Fitting a minibinder to 7,8-dihydroneopterin aldolase

How does a small protein hold on to a surface where oily and charged side chains lie side by side? Covering hydrocarbon is favorable, while taking water away from a charge is costly. That was the problem posed by this largely helical site on the target, 7,8-dihydroneopterin aldolase, an enzyme of folate biosynthesis.

The target sequence was: MFVLPPWNEPEPLRCLFVRNMLLDAYIGVFEHEQGVTQRIRVNVAFGVADDVTQGVGADDLERTVSYERVVLLIRELVAQGHVALVETLAERIAQGVLADRRVRITRVRVEKLDIFDDAESVGVEIERRNPAA

The starting binder, 79 residues long, was: SMSPYKYLAQVVIWMFEMGDNEEAEDKLERAMDIANALIDMDPDSEKAKELMAELEKLYEEIKALHEKYKAEQAAKAQQ

In silico complex, binder last:
Amino acid sequence: MFVLPPWNEPEPLRCLFVRNMLLDAYIGVFEHEQGVTQRIRVNVAFGVADDVTQGVGADDLERTVSYERVVLLIRELVAQGHVALVETLAERIAQGVLADRRVRITRVRVEKLDIFDDAESVGVEIERRNPAA
Amino acid sequence: SMSPYKYLAQVVIWMFEMGDNEEAEDKLERAMDIANALIDMDPDSEKAKELMAELEKLYEEIKALHEKYKAEQAAKAQQ
Repeated sequence: MFVLPPWNEPEPLRCLFVRNMLLDAYIGVFEHEQGVTQRIRVNVAFGVADDVTQGVGADDLERTVSYERVVLLIRELVAQGHVALVETLAERIAQGVLADRRVRITRVRVEKLDIFDDAESVGVEIERRNPAA
Repeated sequence: SMSPYKYLAQVVIWMFEMGDNEEAEDKLERAMDIANALIDMDPDSEKAKELMAELEKLYEEIKALHEKYKAEQAAKAQQ
């Protein structure tokens, strides 16, 4: 189970997330993985600055990071073609999330669900930060 | 029509391959801002068309940076 991490950050962060997103992906280096999709599960958590001093007229999409756009980005990254390593996909997702400078930190887990019949999944979990402004 | 996020996904892949590139990072940030703005717009509006054209230009600029990077890597591999 993907656990939302405590962010070890000096400033307060608001945590946004996409939980247990299931996709069919072309992924892996094994011969039997070529030319066919397999199920993957993606989890993304990301922290944005929780600036409570922003005014009331700030309730618009430009002032917040939308989990909808993270979902859309994940779909498009997976659709771009075969990815050999699950680590590569996780890094691409993290980089895409951090492209919004309002995001301070993200944690990304990508799991392959169909690899072993006696393991629920195998995969990677990474954590990446934007440089301090 | 092509989703703004399809442009972004390709750009993210190219940026991952290039590593640190300050010029491309600024362009990616602008591309992300454009994609976010387009989510809520009428896609047939003149403003949405202007933003899509800017996104396409940013895509081509980052593509050119990536092609330059690939050429530099090929030159190093020939030594």

All structures here were computed, and every verdict came from a prediction of the interface, with no affinity measured. Each step mutated the best design so far, which we will call the reference, and was compared with it.

The first step put leucine in place of the binder's Lys6, in helix 1, and phenylalanine in place of Leu28, in helix 2. Carrying both, the binder was predicted to bind worse than the reference. Neither design could be placed reliably on the target, so no contacts explained the loss. The starting design stayed.

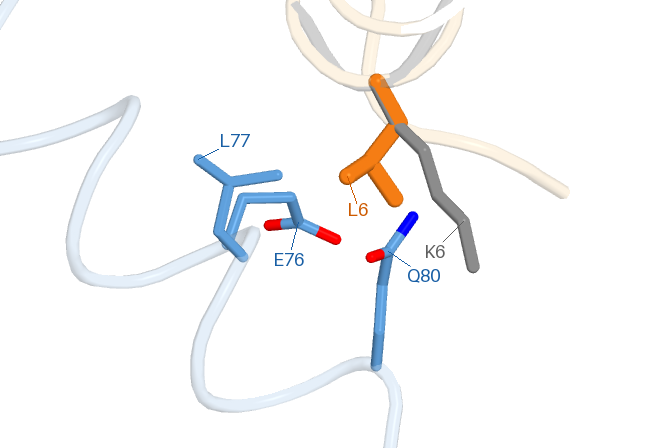
Leucine in place of Lys6, overlaid near target Glu76, Leu77 and Gln80, with the old side chain gray, the new one orange and target residues blue. The close-ups each come from a single predicted structure, whose polar contacts are dashed; the discussion ignores those that don't recur across predictions.

Next, helix 1 received methionine in place of both Gln10 and Ile13, and arginine in place of Phe16. The modelled hold was looser. Again there was no trustworthy placement to interpret, and no mutation could be singled out. All three were dropped.

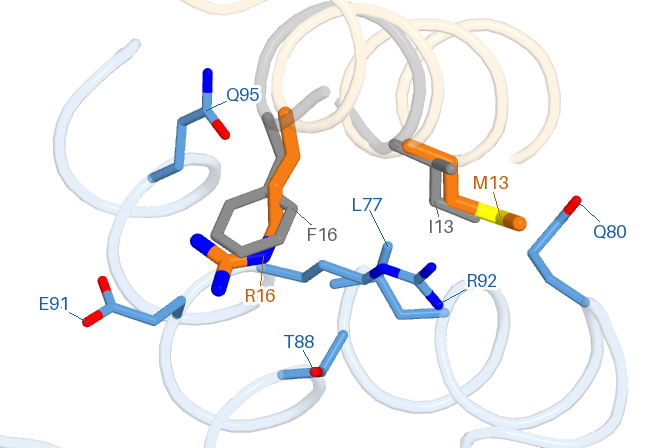
Arginine in place of Phe16 and methionine in place of Ile13, near target Leu77, Gln80, Glu91 and Arg92.

With methionine in place of Phe16 alone, the computed complex appeared more stable than the reference. The binder now had a well-defined placement, with Met16 lying against the target's Glu91, Arg92 and Gln95. Those polar residues have hydrocarbon stems, and a flexible chain probably fitted among them better than a rigid ring. This became the reference.

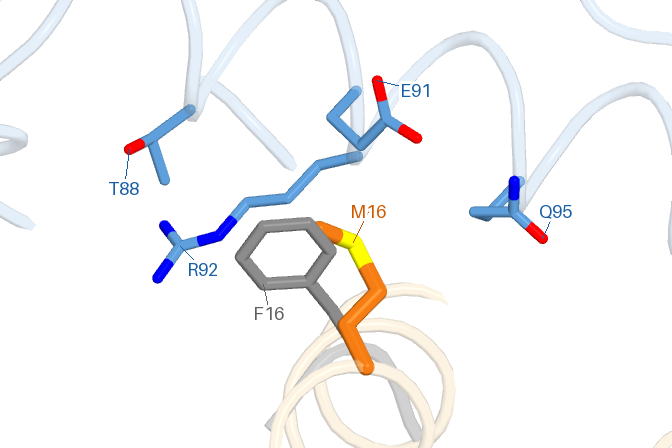
Methionine in place of Phe16, near target Thr88, Glu91, Arg92 and Gln95.

Glutamine in place of Met32, in helix 2, appeared detrimental to predicted binding. The methionine had rested on the target's Ala99 and Asp100, and without it the binder's placement became uncertain again. At this stage the interface may have depended on that nonpolar contact. Met32 stayed.

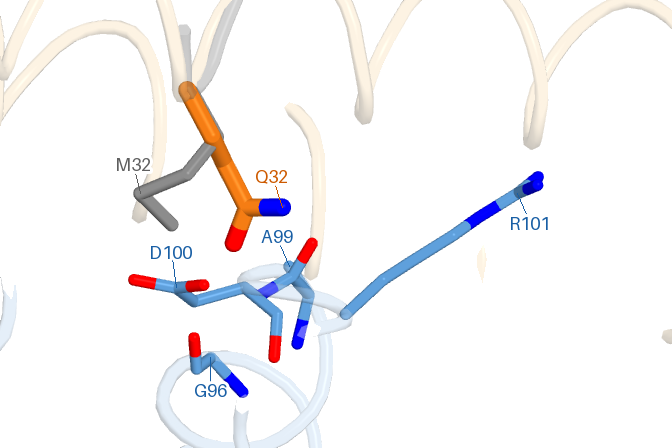
Glutamine in place of Met32, overlaid near target Gly96, Ala99, Asp100 and Arg101.

Aspartate in place of Glu29, also in helix 2, gave stronger predicted binding than the reference. Either acid lay against the target's Arg101 and formed a salt bridge with it, while the binder's Val12 lost contact with target Arg92. A shorter side chain may cost less to immobilize, but the contacts did not really explain the gain. Asp29 was kept.

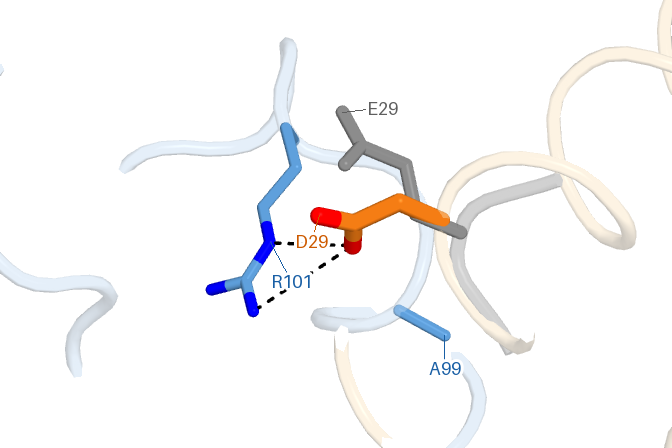
Aspartate in place of Glu29, near target Ala99 and Arg101.

Tyrosine in place of Ile13, in helix 1, rendered the modelled binder far less sticky toward the target. Isoleucine had nestled among the target's Leu77, Gln80 and Arg92, whereas the mutant found no convincing placement. A large, flat ring was plausibly too much for that space, and it was discarded.

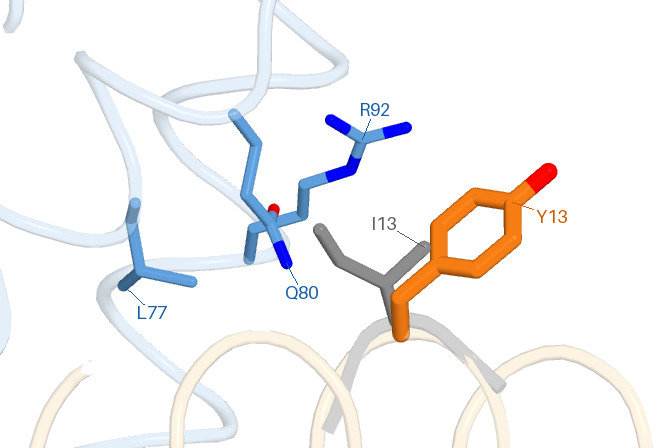
Tyrosine in place of Ile13, near target Leu77, Gln80 and Arg92.

Carrying proline in place of Glu22, the binder was predicted to bind better than the reference. This loop position made no lasting contact with the target before or after, so any explanation had to be indirect. Proline restricts the backbone and may have steadied the turn between the binder's first two helices. It was carried forward.

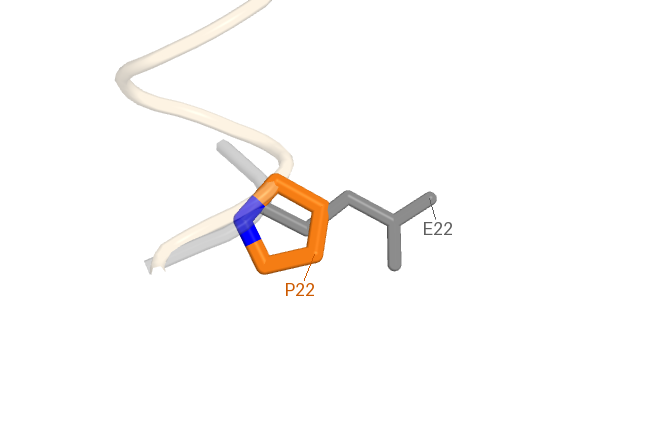
Proline in place of Glu22, with no target residue close enough to draw.

Then came valine in place of Ile13, and the computed hold was neither tighter nor looser. Valine, one carbon smaller, still touched the target's Arg92 but no longer reached Leu77 or Gln80. Meanwhile the backbone of binder Ala9 gained a hydrogen bond to target Gln80, which may have made up the difference. The reference kept isoleucine.

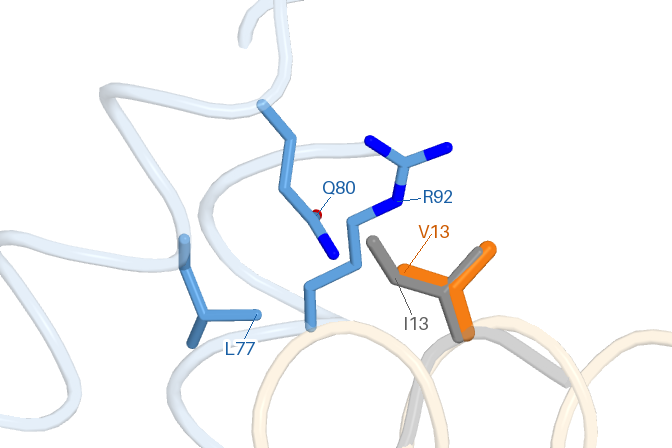
Valine in place of Ile13, near target Leu77, Gln80 and Arg92.

Tyrosine in place of Ile13 was tried again, now in the design containing Pro22, and the modelled complex appeared far less stable than the reference. The ring touched target Arg92 but gave up Leu77 and Gln80. Along helix 1, the binder's Tyr5, Val12 and Met16 lost the target's Leu73, Gly96 and Gln95, respectively. New contacts formed from binder Leu8 to Leu73, Val12 to Leu77 and the Ala9 backbone to Gln80, but evidently did not compensate. The ring seemed to fit only by disturbing its neighbors, and Ile13 stayed.

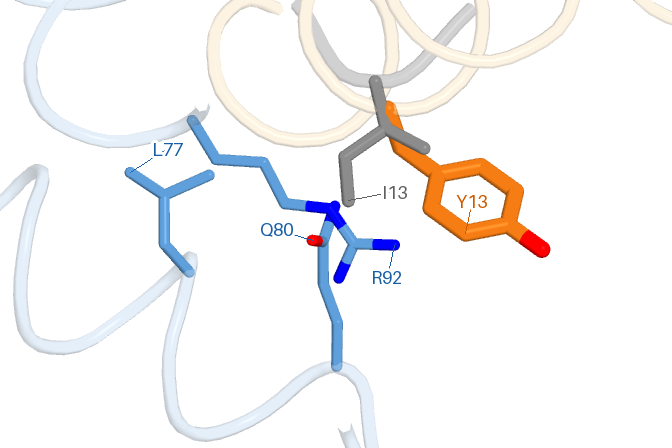
Tyrosine in place of Ile13, beside target Leu77, Gln80 and Arg92.

Tyrosine in place of Ser3, in the binder's opening loop, together with histidine in place of Ile13, appeared highly detrimental to predicted binding. Ser3 had only grazed target Glu76, and its replacement found no regular partner. Histidine traded isoleucine's packing for a hydrogen bond to target Arg92. The binder shifted, pulling its Val12 off target Gln95 and Gly96, and its Met16 off Gln95. Another ring at position 13 was the likelier cause, though it was not tested alone. Both were dropped.

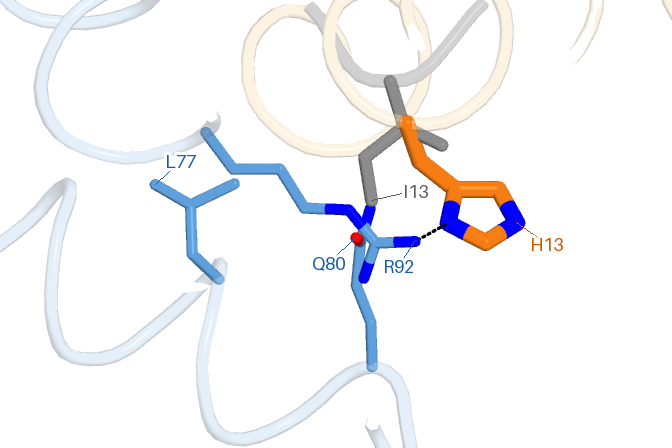
Histidine in place of Ile13, near target Leu77, Gln80 and Arg92.

The next step combined isoleucine in place of Pro4, glutamine in place of Met32 and valine in place of Asn36. Against the reference, predicted binding was stronger. Position 4, in helix 1, had no persistent target contact either way. In helix 2, Asn36 had leaned on target Arg69, with a backbone hydrogen bond there and a further hydrogen bond to Asp100. Valine instead sat against target Ala99 and Asp100, the patch Met32 had covered, while Gln32 retained only Ala99.

Elsewhere, binder Leu8 took over target Leu73 from Tyr5, Val12 regained target Arg92, Leu28 left target Ala99, and Asp40 came near the like charge of target Asp100. Valine may have supplied the nonpolar cover that was missing when Gln32 came alone, but the credit belonged to the set. All three were kept.

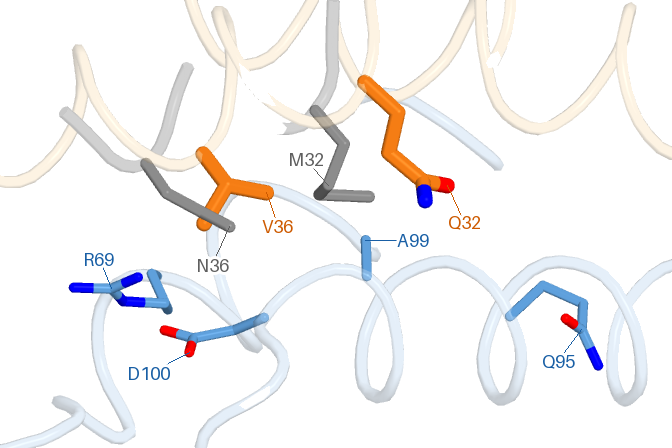
Valine in place of Asn36 and glutamine in place of Met32, overlaid near target Arg69, Gln95, Ala99 and Asp100.

Alanine in place of Glu60 left the modelled binder no more or less sticky. This position lay in helix 3, where neither side chain engaged the target, so the lost charge presumably mattered little. The reference was unchanged.

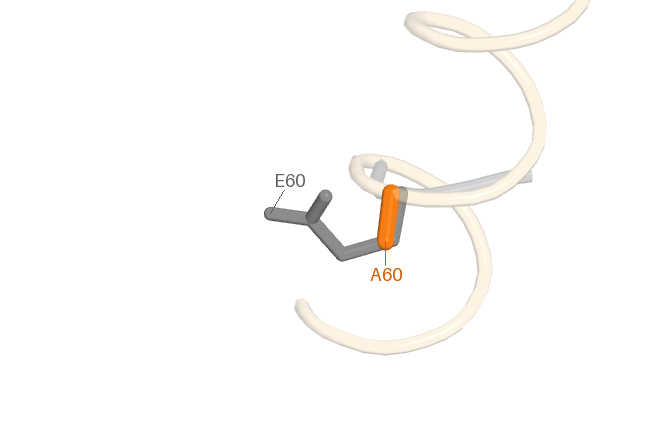
Alanine in place of Glu60, with no target residue close enough to draw.

Carrying glutamine in place of Met52, the binder was expected to bind much like the reference. This was another helix 3 position without a stable partner on the target, whether oily or polar. The mutation was not retained.

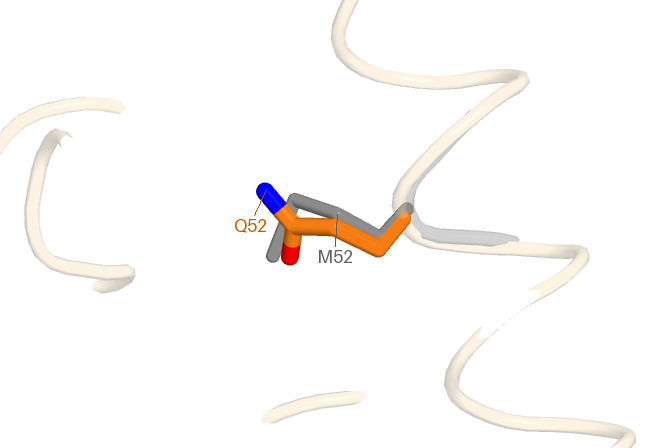
Glutamine in place of Met52, with no target residue close enough to draw.

Then came arginine in place of Lys6, histidine in place of Val36 and glutamine in place of Asp40. The predicted hold was far looser. Arg6 turned a simple contact with target Glu76 into a salt bridge. In helix 2, however, His36 kept target Asp100 but lost Ala99, and Gln40 only brushed target Arg69 and Arg102, where aspartate had formed salt bridges. Those losses probably outweighed the new ion pair, though their shares could not be separated. None was kept.

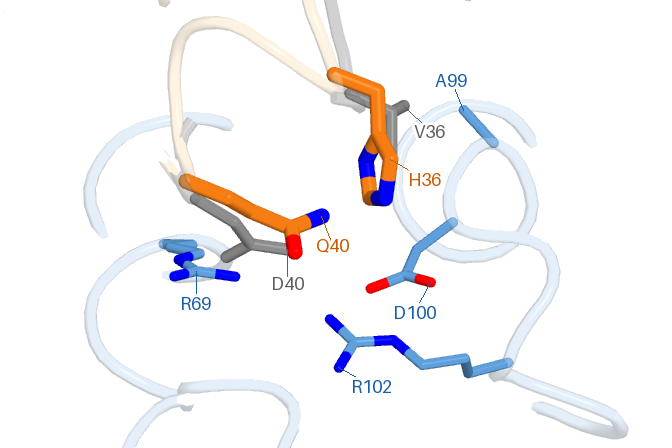
Histidine in place of Val36 and glutamine in place of Asp40, near target Arg69, Ala99, Asp100 and Arg102.

With glutamine in place of Lys6, the computed complex appeared about as stable as the reference. Both side chains lay against target Glu76, suggesting that this contact did not need a positive charge. Lysine remained.

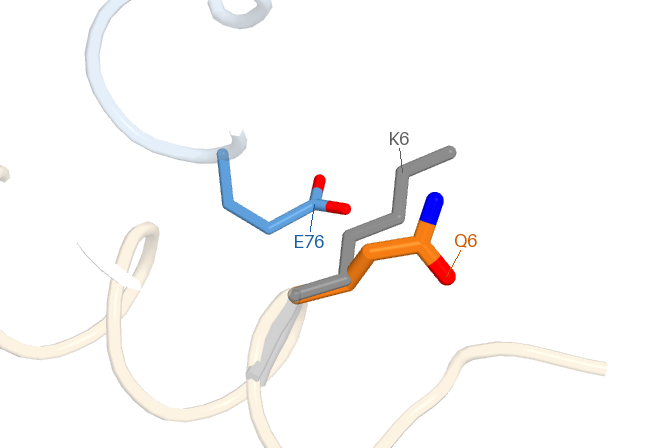
Glutamine in place of Lys6, near target Glu76.

Tyrosine in place of Ala9, with glutamate in place of Met16, appeared severely detrimental to predicted binding. In helix 1, Ala9 had sat against target Glu76 and Leu77, and Met16 against target Glu91 and Arg92. The mutant could not be positioned with confidence. Tyrosine may have crowded a close approach between helices, and glutamate may have been repelled by Glu91. Either could have been responsible, and both were discarded.

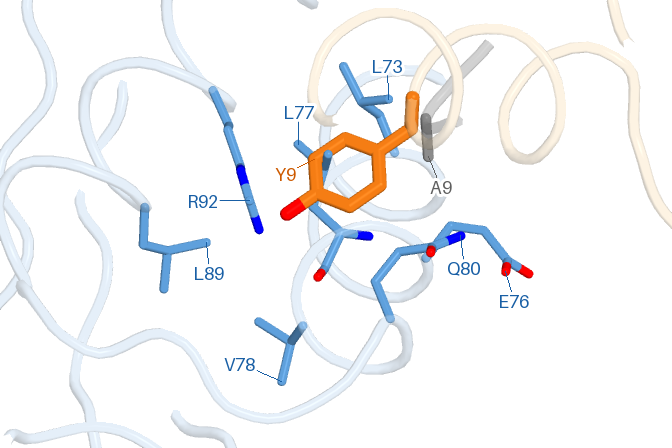
Tyrosine in place of Ala9, overlaid near target Leu73, Glu76, Leu77 and Gln80.

Asparagine in place of Asp40 was roughly equivalent to the reference in predicted binding. Salt bridges to target Arg69 and Arg102 became hydrogen bonds, and the binder no longer held a negative charge beside target Asp100. Weaker attraction and relieved repulsion may have cancelled. Aspartate stayed.

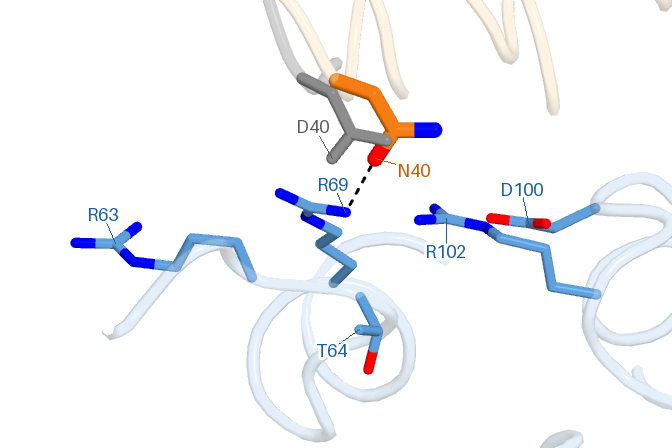
Asparagine in place of Asp40, near target Arg69, Asp100 and Arg102.

Lysine in place of Met15 and leucine in place of Met16, both in helix 1, rendered the modelled binder stickier toward the target. Position 15 had no sustained target contact in either form. Leu16 kept target Glu91 and Arg92 and also reached Gln95. That made leucine's fit the more natural explanation, although an indirect contribution from lysine could not be excluded. Both were kept.

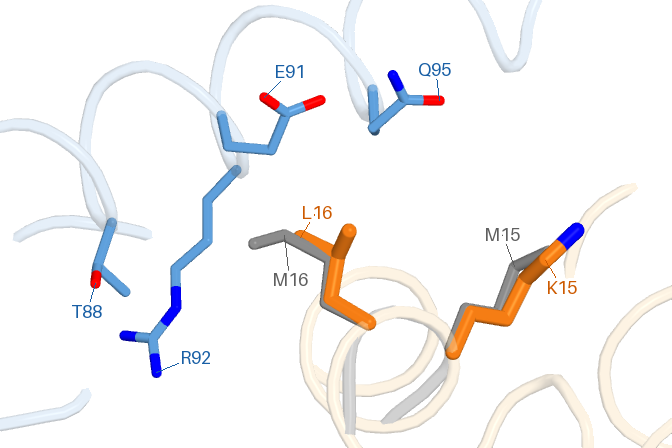
Leucine in place of Met16 and lysine in place of Met15, with target Thr88, Glu91, Arg92 and Gln95.

That design was the best overall, with a confidently modelled interface and far better predicted binding than the start. It carried Ile4, Lys15, Leu16, Pro22, Asp29, Gln32 and Val36.

Its sequence was: SMSIYKYLAQVVIWKLEMGDNPEAEDKLDRAQDIAVALIDMDPDSEKAKELMAELEKLYEEIKALHEKYKAEQAAKAQQ

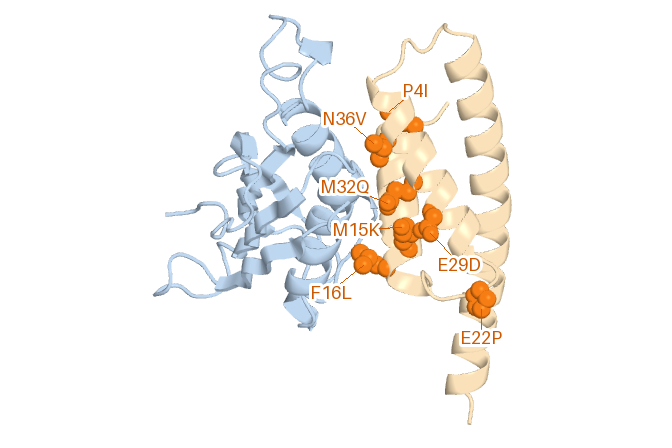
The whole final complex, with the target pale blue, the binder pale orange and side chains that differ from the start as orange spheres.

So what did this target want? Binder helix 1 supplied most of the packing, with Tyr5 on target Arg69 and Leu72, Lys6 on Glu76, Leu8 on Leu73, and Val12 on Arg92, Gln95 and Gly96. The predictions favored a compact, branched side chain at binder position 13, isoleucine or valine, and a nonaromatic, oily one at 16, leucine or methionine, against target Glu91, Arg92 and Gln95. Position 9 probably needed to stay small, while position 6 accepted glutamine.

On helix 2, the favored design covered target Ala99 with Val36 and Gln32, paired its Asp33 with target Arg101, and met target Arg69 with Ile39. At binder position 40, aspartate or asparagine served for target Arg69 and Arg102. The predictions also favored Pro22 and Asp29, for less obvious reasons, and were indifferent to the helix 3 mutations tried. They argued most clearly against tyrosine at 13 and, from combined mutations only, against histidine at 13 or 36, bulk at 9, charge at 16 and letting go of the arginines opposite position 40.